# Reshaping a nanobody against a DUF4911 protein

A histidine sits at the end of a helix in the DUF4911 domain-containing protein from Bacillota, offering a ring that can both stack and form hydrogen bonds. Around it lie tyrosines, aliphatic side chains and scattered charges, the surface our nanobody was modelled against. All structures and binding outcomes here came from prediction, not measurement.

Target: MTDMIRIRVNSQDINYINRIMEGYEHLGVVTTVNKEEGVLAIRVTPDTRREVETILNHLPVSFQFV

Starting nanobody: QVQLVESGGGVVQPGRSLRLSCAASGSVSNIIFMGWYRQAPGKQRELVASIDSPFGRTNYADSVKGRFTISRDNSKNTMYLQMNSLKPEDTAVYYCYALSPYRDSSGRHKVEIYWGQGTQVTVSS

Predicted starting complex, target first:
Amino acid sequence: MTDMIRIRVNSQDINYINRIMEGYEHLGVVTTVNKEEGVLAIRVTPDTRREVETILNHLPVSFQFV
Amino acid sequence: QVQLVESGGGVVQPGRSLRLSCAASGSVSNIIFMGWYRQAPGKQRELVASIDSPFGRTNYADSVKGRFTISRDNSKNTMYLQMNSLKPEDTAVYYCYALSPYRDSSGRHKVEIYWGQGTQVTVSS
């Protein structure tokens, strides 16, 4: 498996997630895969995957892993 | 690391108000989220309110919307929970939390959830 986390969010929340993660780029780097579908990919390392998932699970937005 | 000290709990009659405080110290500049959980006897710990540090976006449990307000005083690294129109159902131990990055002893980037010791809120006639 690649070191990526893929999530689907409401498209209105994409900018918020990007802004949050910009402060923590040493943990993961966000790329918008599909803006209309709200699909983001977050590139992580084996050392940072759990840490990024912890941040995601505390976001005040709805999301699904995809 | 982050240390959290809660205050403001107590015993009050229904319909009254309380204000909880959570003072944060230590490595506070990189805190991502802060907020409050509560746990009543025999129930699971539940989120009450949270606030993100970068933008101040708030989130509330449905059971407290319109009655509780979370806020921060950045100059004091202190978070508050104003609890109005208190009900017997609000009786619980309230825990302050903070989610923050740190570096472990190997220099790896980690994320940790820090908890206060809890403060009792009792709403009873």

Numbering runs sequentially along each chain, with no antibody scheme. Mutations were always in the nanobody, and each variant was built on the best design so far.

## Isoleucine in place of Arg57

Arg57, in CDR2, formed a salt bridge with target Asp13 and lay against Tyr16 and Pro60. In the presence of isoleucine, predicted binding appeared greatly diminished. No reliable pose emerged, perhaps because isoleucine cannot pair with the aspartate.

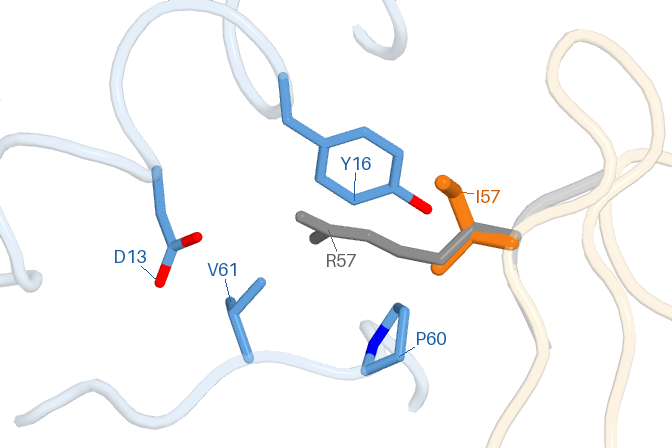
Isoleucine at 57 (orange) and the old arginine (gray), overlaid on the earlier pose beside target Asp13 and Tyr16 (blue). Throughout, dashed lines are the polar contacts of just the one model drawn; the discussion ignores those that don't recur across predictions.

## Valine in place of Phe55

Phe55, also in CDR2, rested on target Tyr16, Arg19 and Ile20. With valine in place, predicted binding was stronger, and the mutation was kept. Valine held the first two contacts, while the nanobody's Asp52 reached Ile20 and its Ile31 made a backbone hydrogen bond to target Tyr24. The smaller side chain may have let the loops settle differently.

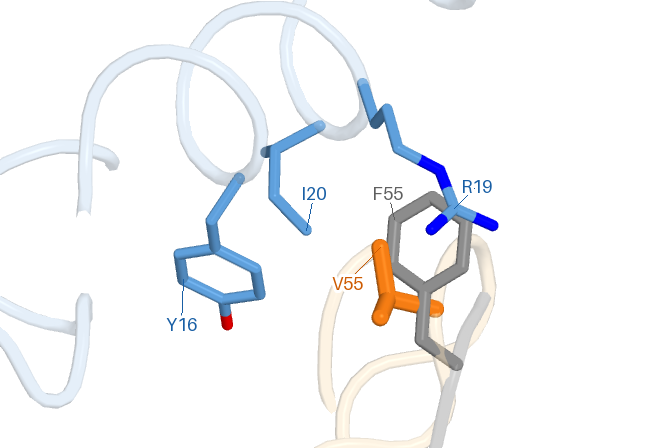
Valine at 55 beside target Tyr16, Arg19 and Ile20.

## Isoleucine in place of Val55, tyrosine in place of Pro101, arginine in place of Lys110

Val55 touched target Tyr16 and Arg19. In CDR3, Pro101 met target Tyr24 and Lys110 paired with Glu51. With all three mutations installed, the nanobody was predicted to be a far inferior binder. The new tyrosine reached target Tyr24 and Leu27, but isoleucine lost Tyr16, arginine only grazed Glu51, and CDR1 lost two backbone hydrogen bonds to Tyr24. Any of these could have contributed.

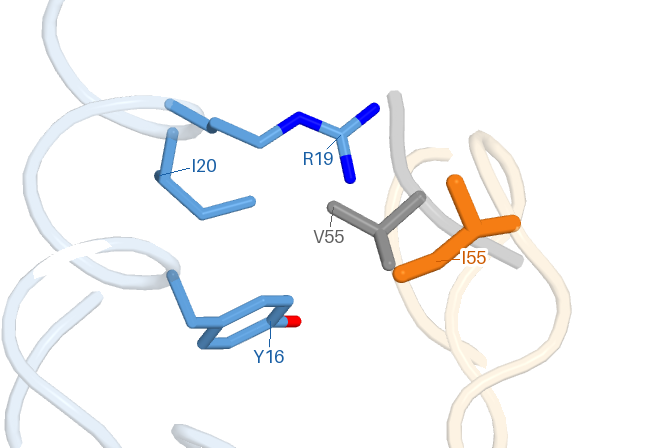
Isoleucine at 55 beside target Tyr16, Arg19 and Ile20.

## Tyrosine in place of Pro101

Pro101 leaned on target Tyr24. The model suggested that tyrosine alone might render the nanobody much less potent at binding. It found no convincing pose, so contacts offered no explanation.

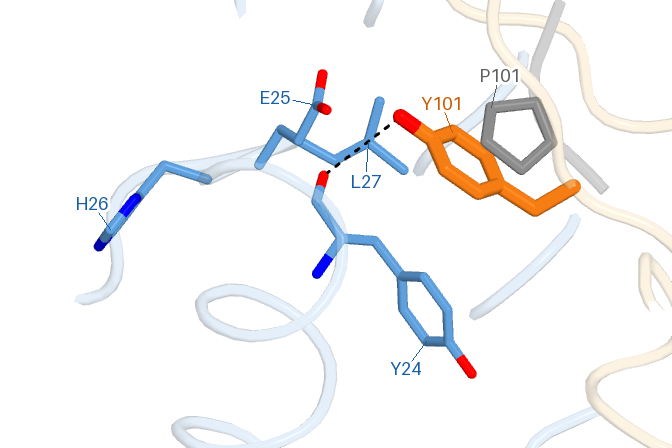
Tyrosine at 101 beside the target loop from Tyr24 to Leu27.

## Glutamate in place of Ile113

Ile113, in CDR3, only brushed target His58. For predicted binding, glutamate was detrimental. It hydrogen-bonded to the histidine, but the nanobody's Arg108 lost a salt bridge with target Asp47, possibly outweighing the gain.

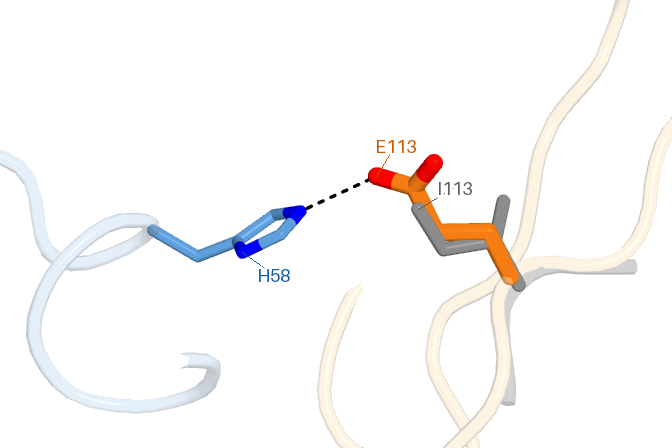
Glutamate at 113 beside target His58.

## Isoleucine in place of Asn30, tyrosine in place of Pro101

Both old residues met target Tyr24, CDR1's Asn30 through a backbone hydrogen bond and Pro101 through packing. In the presence of this pair, modelled binding appeared enhanced, and both mutations were carried forward.

Ile30 packed against Tyr24, while Tyr101 spread across target Tyr24, Glu25 and Leu27. The nanobody's Arg103 gained a salt bridge with Glu25, though some backbone hydrogen bonds disappeared. Since tyrosine alone had fared badly, it apparently needed isoleucine's greasy side chain at the same target ring.

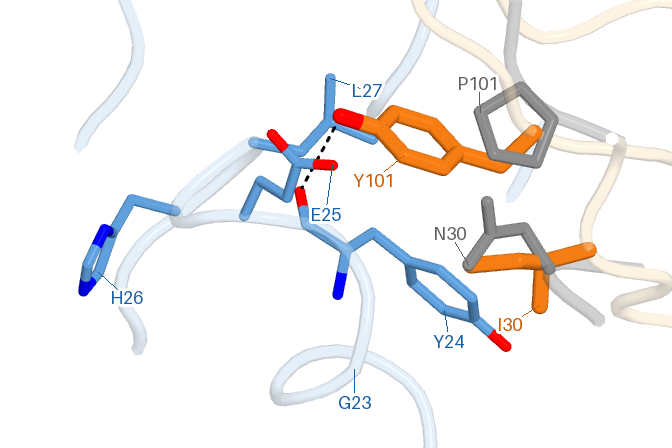
Isoleucine at 30 and tyrosine at 101 around target Tyr24, Glu25 and Leu27.

## Asparagine in place of Leu99, isoleucine in place of Tyr101

CDR3's Leu99 lay on target Ile55 and His58, and Tyr101 covered the Tyr24 loop. With both replacements in place, predicted binding was far weaker, with no dependable pose. A polar amide on a greasy patch and a missing ring were both plausible causes.

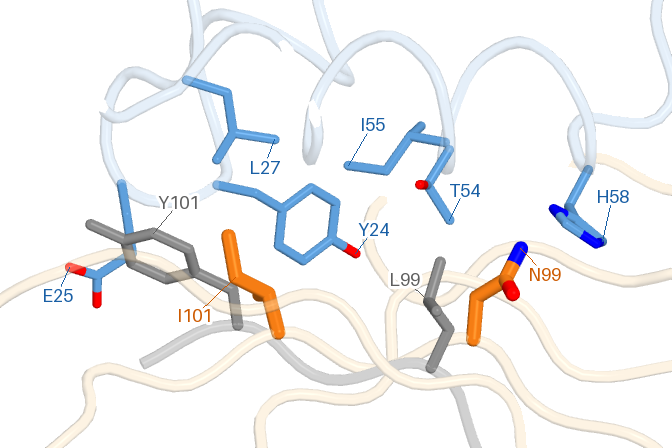
Asparagine at 99 and isoleucine at 101 near target Ile55, His58 and Tyr24.

## Glutamate in place of Phe33, glutamine in place of Pro54, isoleucine in place of Arg108

CDR1's Phe33 contacted target His58, Leu59 and Pro60. CDR2's Pro54 touched target Ile20 and made a backbone hydrogen bond to Arg19, while CDR3's Arg108 skimmed Asp47. With these mutations installed, the model forecast a much poorer binder and could not place it confidently. Burying a charge at 33 was one suspect among three.

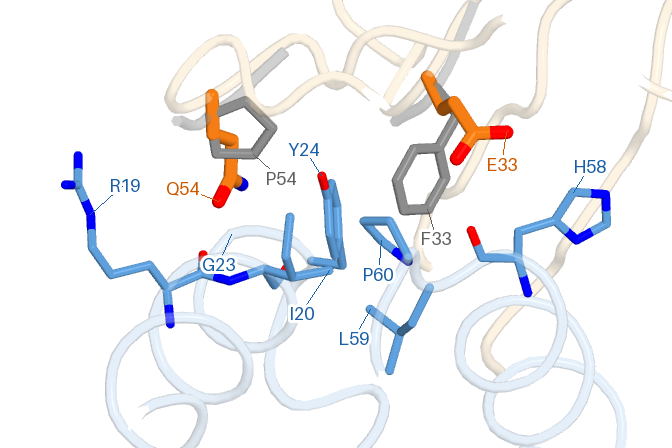
Glutamate at 33 and glutamine at 54, overlaid on the earlier pose near target His58, Pro60 and Ile20.

## Serine in place of Tyr97

Tyr97, at the base of CDR3, made only glancing contact with target His58. Serine, by prediction, could leave the nanobody far less potent at binding. It had no lasting target contact, and the nanobody's Pro54 lost its backbone hydrogen bond to target Arg19. These modest changes hardly explained so large a drop.

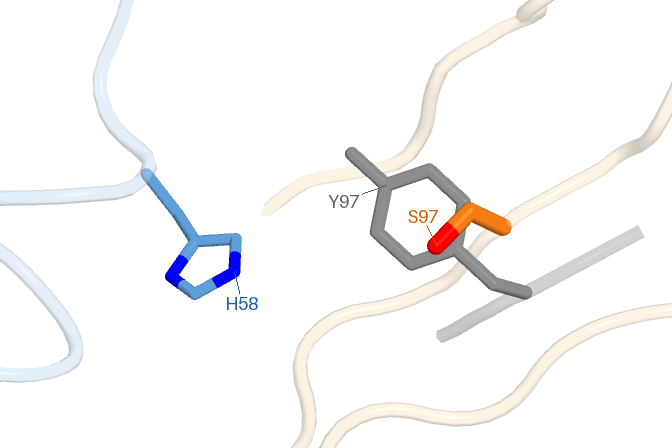
Serine at 97 near target His58.

## Serine in place of Tyr97, alanine in place of Ser100, glutamate in place of Ile113

Within CDR3, Tyr97 and Ile113 grazed target His58, and Ser100 had no stable target contact. For computed binding, the combination was beneficial, and all three mutations were kept.

Glu113 hydrogen-bonded to His58, and the nanobody's Phe33 reached target Ile20. Neither Ser97 nor Ala100 held a contact. Serine and glutamate had each hurt alone, so perhaps removing the ring made room for the glutamate, or alanine adjusted the loop.

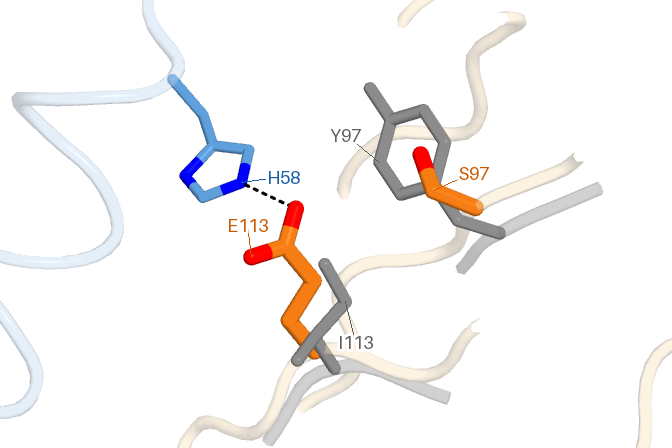
Serine at 97 and glutamate at 113 near target His58.

## Aspartate in place of Phe33

Phe33 now spanned target Ile20, His58, Leu59 and Pro60. In the presence of aspartate, predicted binding appeared sharply reduced, and no credible pose remained. A short, charged side chain probably could not fill this largely hydrophobic patch.

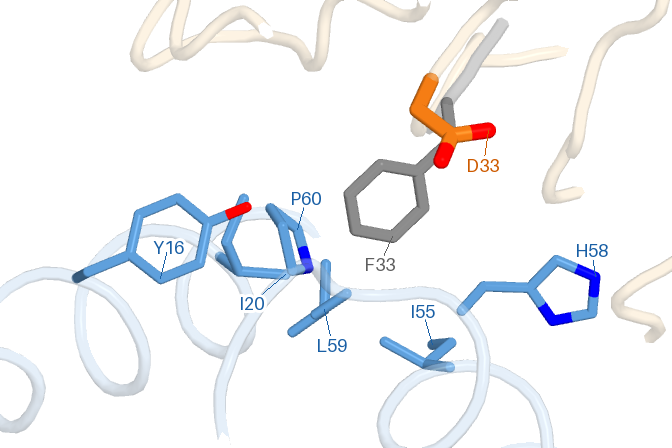
Aspartate at 33 among target Ile20, His58, Leu59 and Pro60.

## Asparagine in place of Arg57

Arg57 still paired with target Asp13 and lay on Tyr16. With asparagine in place, modelled binding was much weaker. The Tyr16 contact survived, but the salt bridge did not. Together with the isoleucine result, this suggested that the position needed arginine's charge and reach.

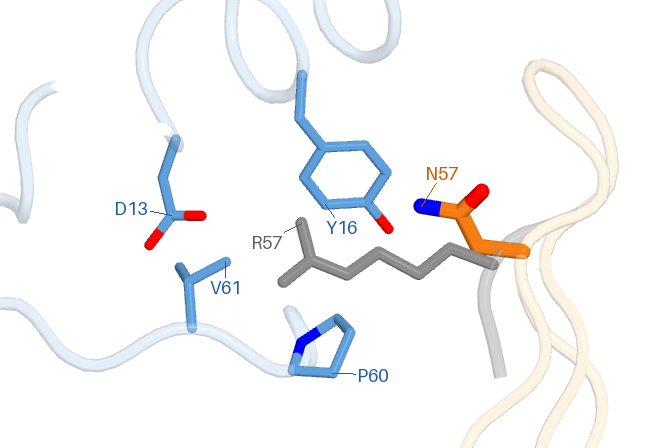
Asparagine at 57 beside target Asp13 and Tyr16.

## Tryptophan in place of Pro54

Pro54 sat against target Ile20. With tryptophan installed, the nanobody was expected to be a markedly inferior binder. Tryptophan touched target Arg19 and Gly23 and hydrogen-bonded to the Arg19 backbone. However, the nanobody's Phe33 lost target Ile20 and its Tyr101 lost target Tyr24, as though the bulky ring had pried those contacts apart.

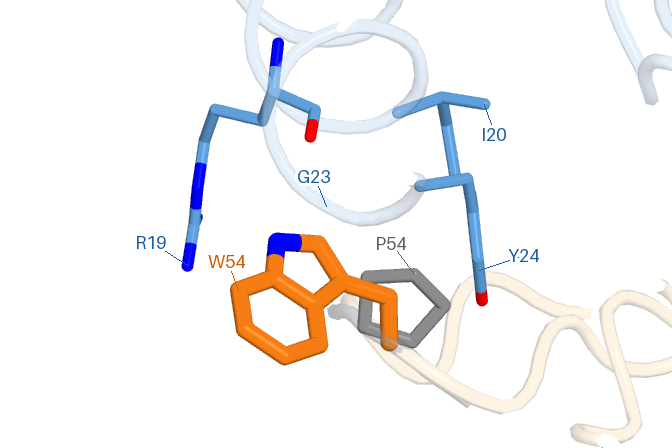
Tryptophan at 54 beside target Arg19, Ile20 and Gly23.

## Phenylalanine in place of Val55, glutamine in place of Asn59

In CDR2, Val55 touched target Tyr16 and Arg19, and Asn59 touched Pro60. The prediction was that this pair might leave the nanobody about equally potent at binding, and it was not adopted. Glutamine kept Pro60. Phenylalanine regained target Ile20 while the nanobody's Phe33 and Pro54 lost it, possibly an even trade.

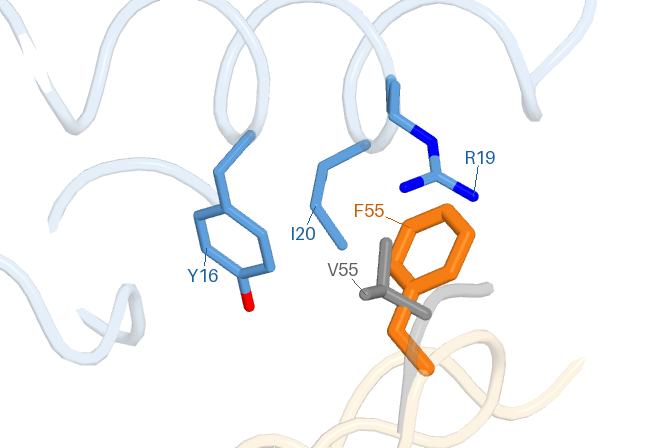
Phenylalanine at 55 beside target Tyr16, Arg19 and Ile20.

## Valine in place of Ile30, tyrosine in place of Asp52 and of Asn59

Ile30 packed against target Tyr24, and Asn59 against Pro60. CDR2's Asp52 hydrogen-bonded to target Tyr16 and touched Ile20. For predicted binding, the trio was severely detrimental, yielding no trustworthy pose. Two added rings may have crowded CDR2, though no single mutation could be blamed.

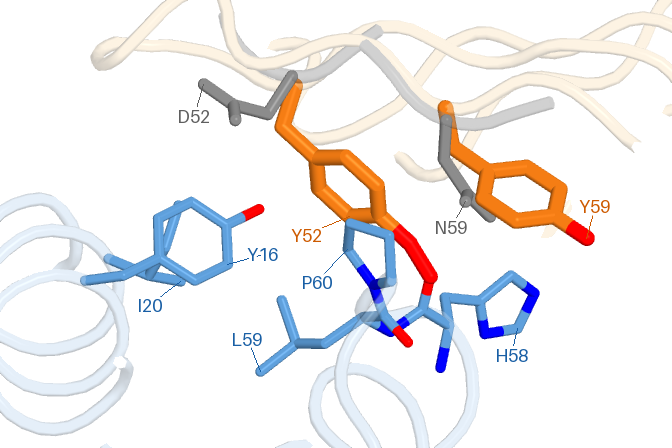
Tyrosines at 52 and 59 near target Tyr16, Ile20 and Pro60.

## Asparagine in place of Phe33, arginine in place of Glu113

Both old residues met target His58, Phe33 within its hydrophobic patch and Glu113 through a hydrogen bond. In the presence of these mutations, computed binding appeared greatly diminished, and the pose became uncertain. This fitted the other polar replacements at 33, although the charge reversal at 113 could also have mattered.

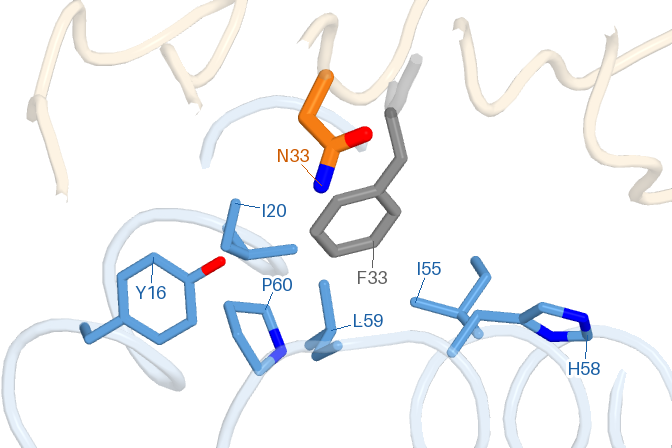
Asparagine at 33 among target Ile20, His58, Leu59 and Pro60.

## Tyrosine in place of Ser97, proline in place of Tyr101, isoleucine in place of Glu113

Ser97 had no steady partner, Tyr101 covered the target's Tyr24 loop, and Glu113 bonded to His58. With the three starting residues back in place, predicted binding was far weaker. Tyr97 and Ile113 packed on His58, but proline reached only Tyr24. The nanobody's Arg103 lost its salt bridge, and its Phe33 lost target Ile20 and Pro60, suggesting that CDR3 helped seat the rest of the interface.

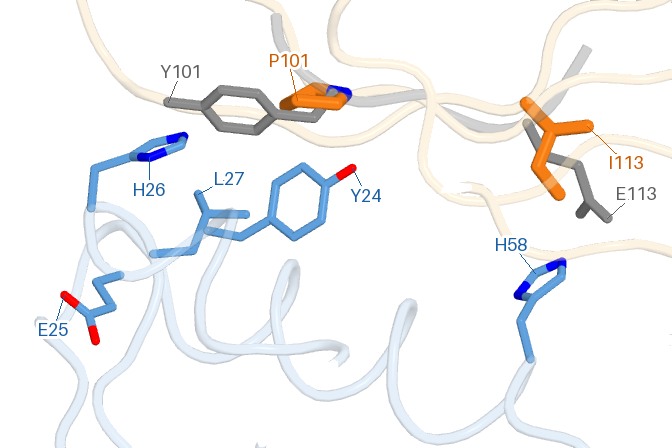
Proline at 101 and isoleucine at 113 near target Tyr24 and His58.

## Phenylalanine in place of Asn59

Asn59 rested on target Pro60. With phenylalanine installed, the nanobody was predicted to be an inferior binder. The ring touched only that same proline, and the nanobody's Leu99 lost target Thr54, so the extra bulk seemingly bought nothing.

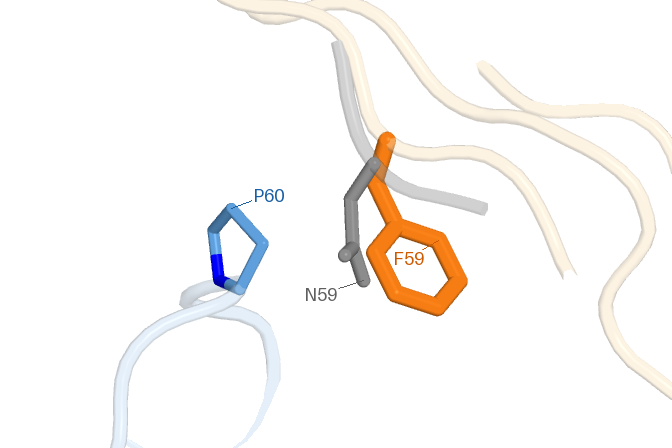
Phenylalanine at 59 beside target Pro60.

## The final design

The best design overall carried Ile30, Val55, Ser97, Ala100, Tyr101 and Glu113. It was predicted to bind far better than the starting nanobody, with moderate confidence in the modelled interface.

Final nanobody: QVQLVESGGGVVQPGRSLRLSCAASGSVSIIIFMGWYRQAPGKQRELVASIDSPVGRTNYADSVKGRFTISRDNSKNTMYLQMNSLKPEDTAVYYCSALAYYRDSSGRHKVEEYWGQGTQVTVSS

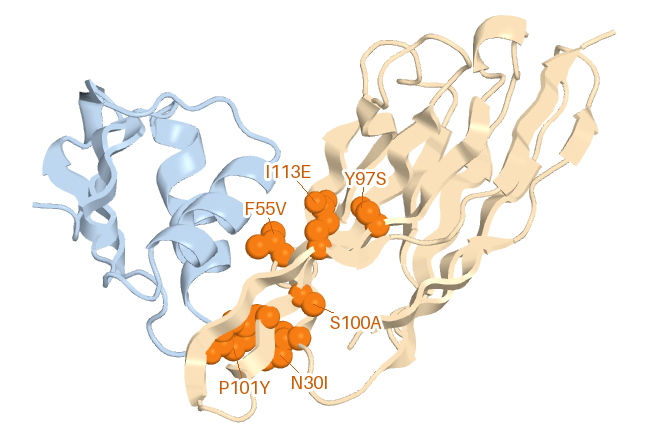
The final complex, with the target pale blue, the nanobody pale orange and mutated side chains as orange spheres.

## What this target wants

The predictions favored a hydrophobic center, with the nanobody's Phe33 on target Ile20, His58, Leu59 and Pro60, and its Leu99 on target Thr54, Ile55 and His58. In CDR2, they favored a long, positive side chain at 57 for target Asp13, and compact residues at 54 and 55 along the Tyr16 helix. The nanobody's Asp52 supplied a hydrogen bond there, though it was never tested alone.

Other preferences came in groups. The target's Tyr24 loop suited an aliphatic residue at 30 together with tyrosine at 101. Target His58 suited glutamate at 113 when accompanied by Ser97 and Ala100.

The predictions argued against polar or charged residues at 33, losing the arginine at 57, large rings at 54 or 59, and separating mutations that had helped as a group.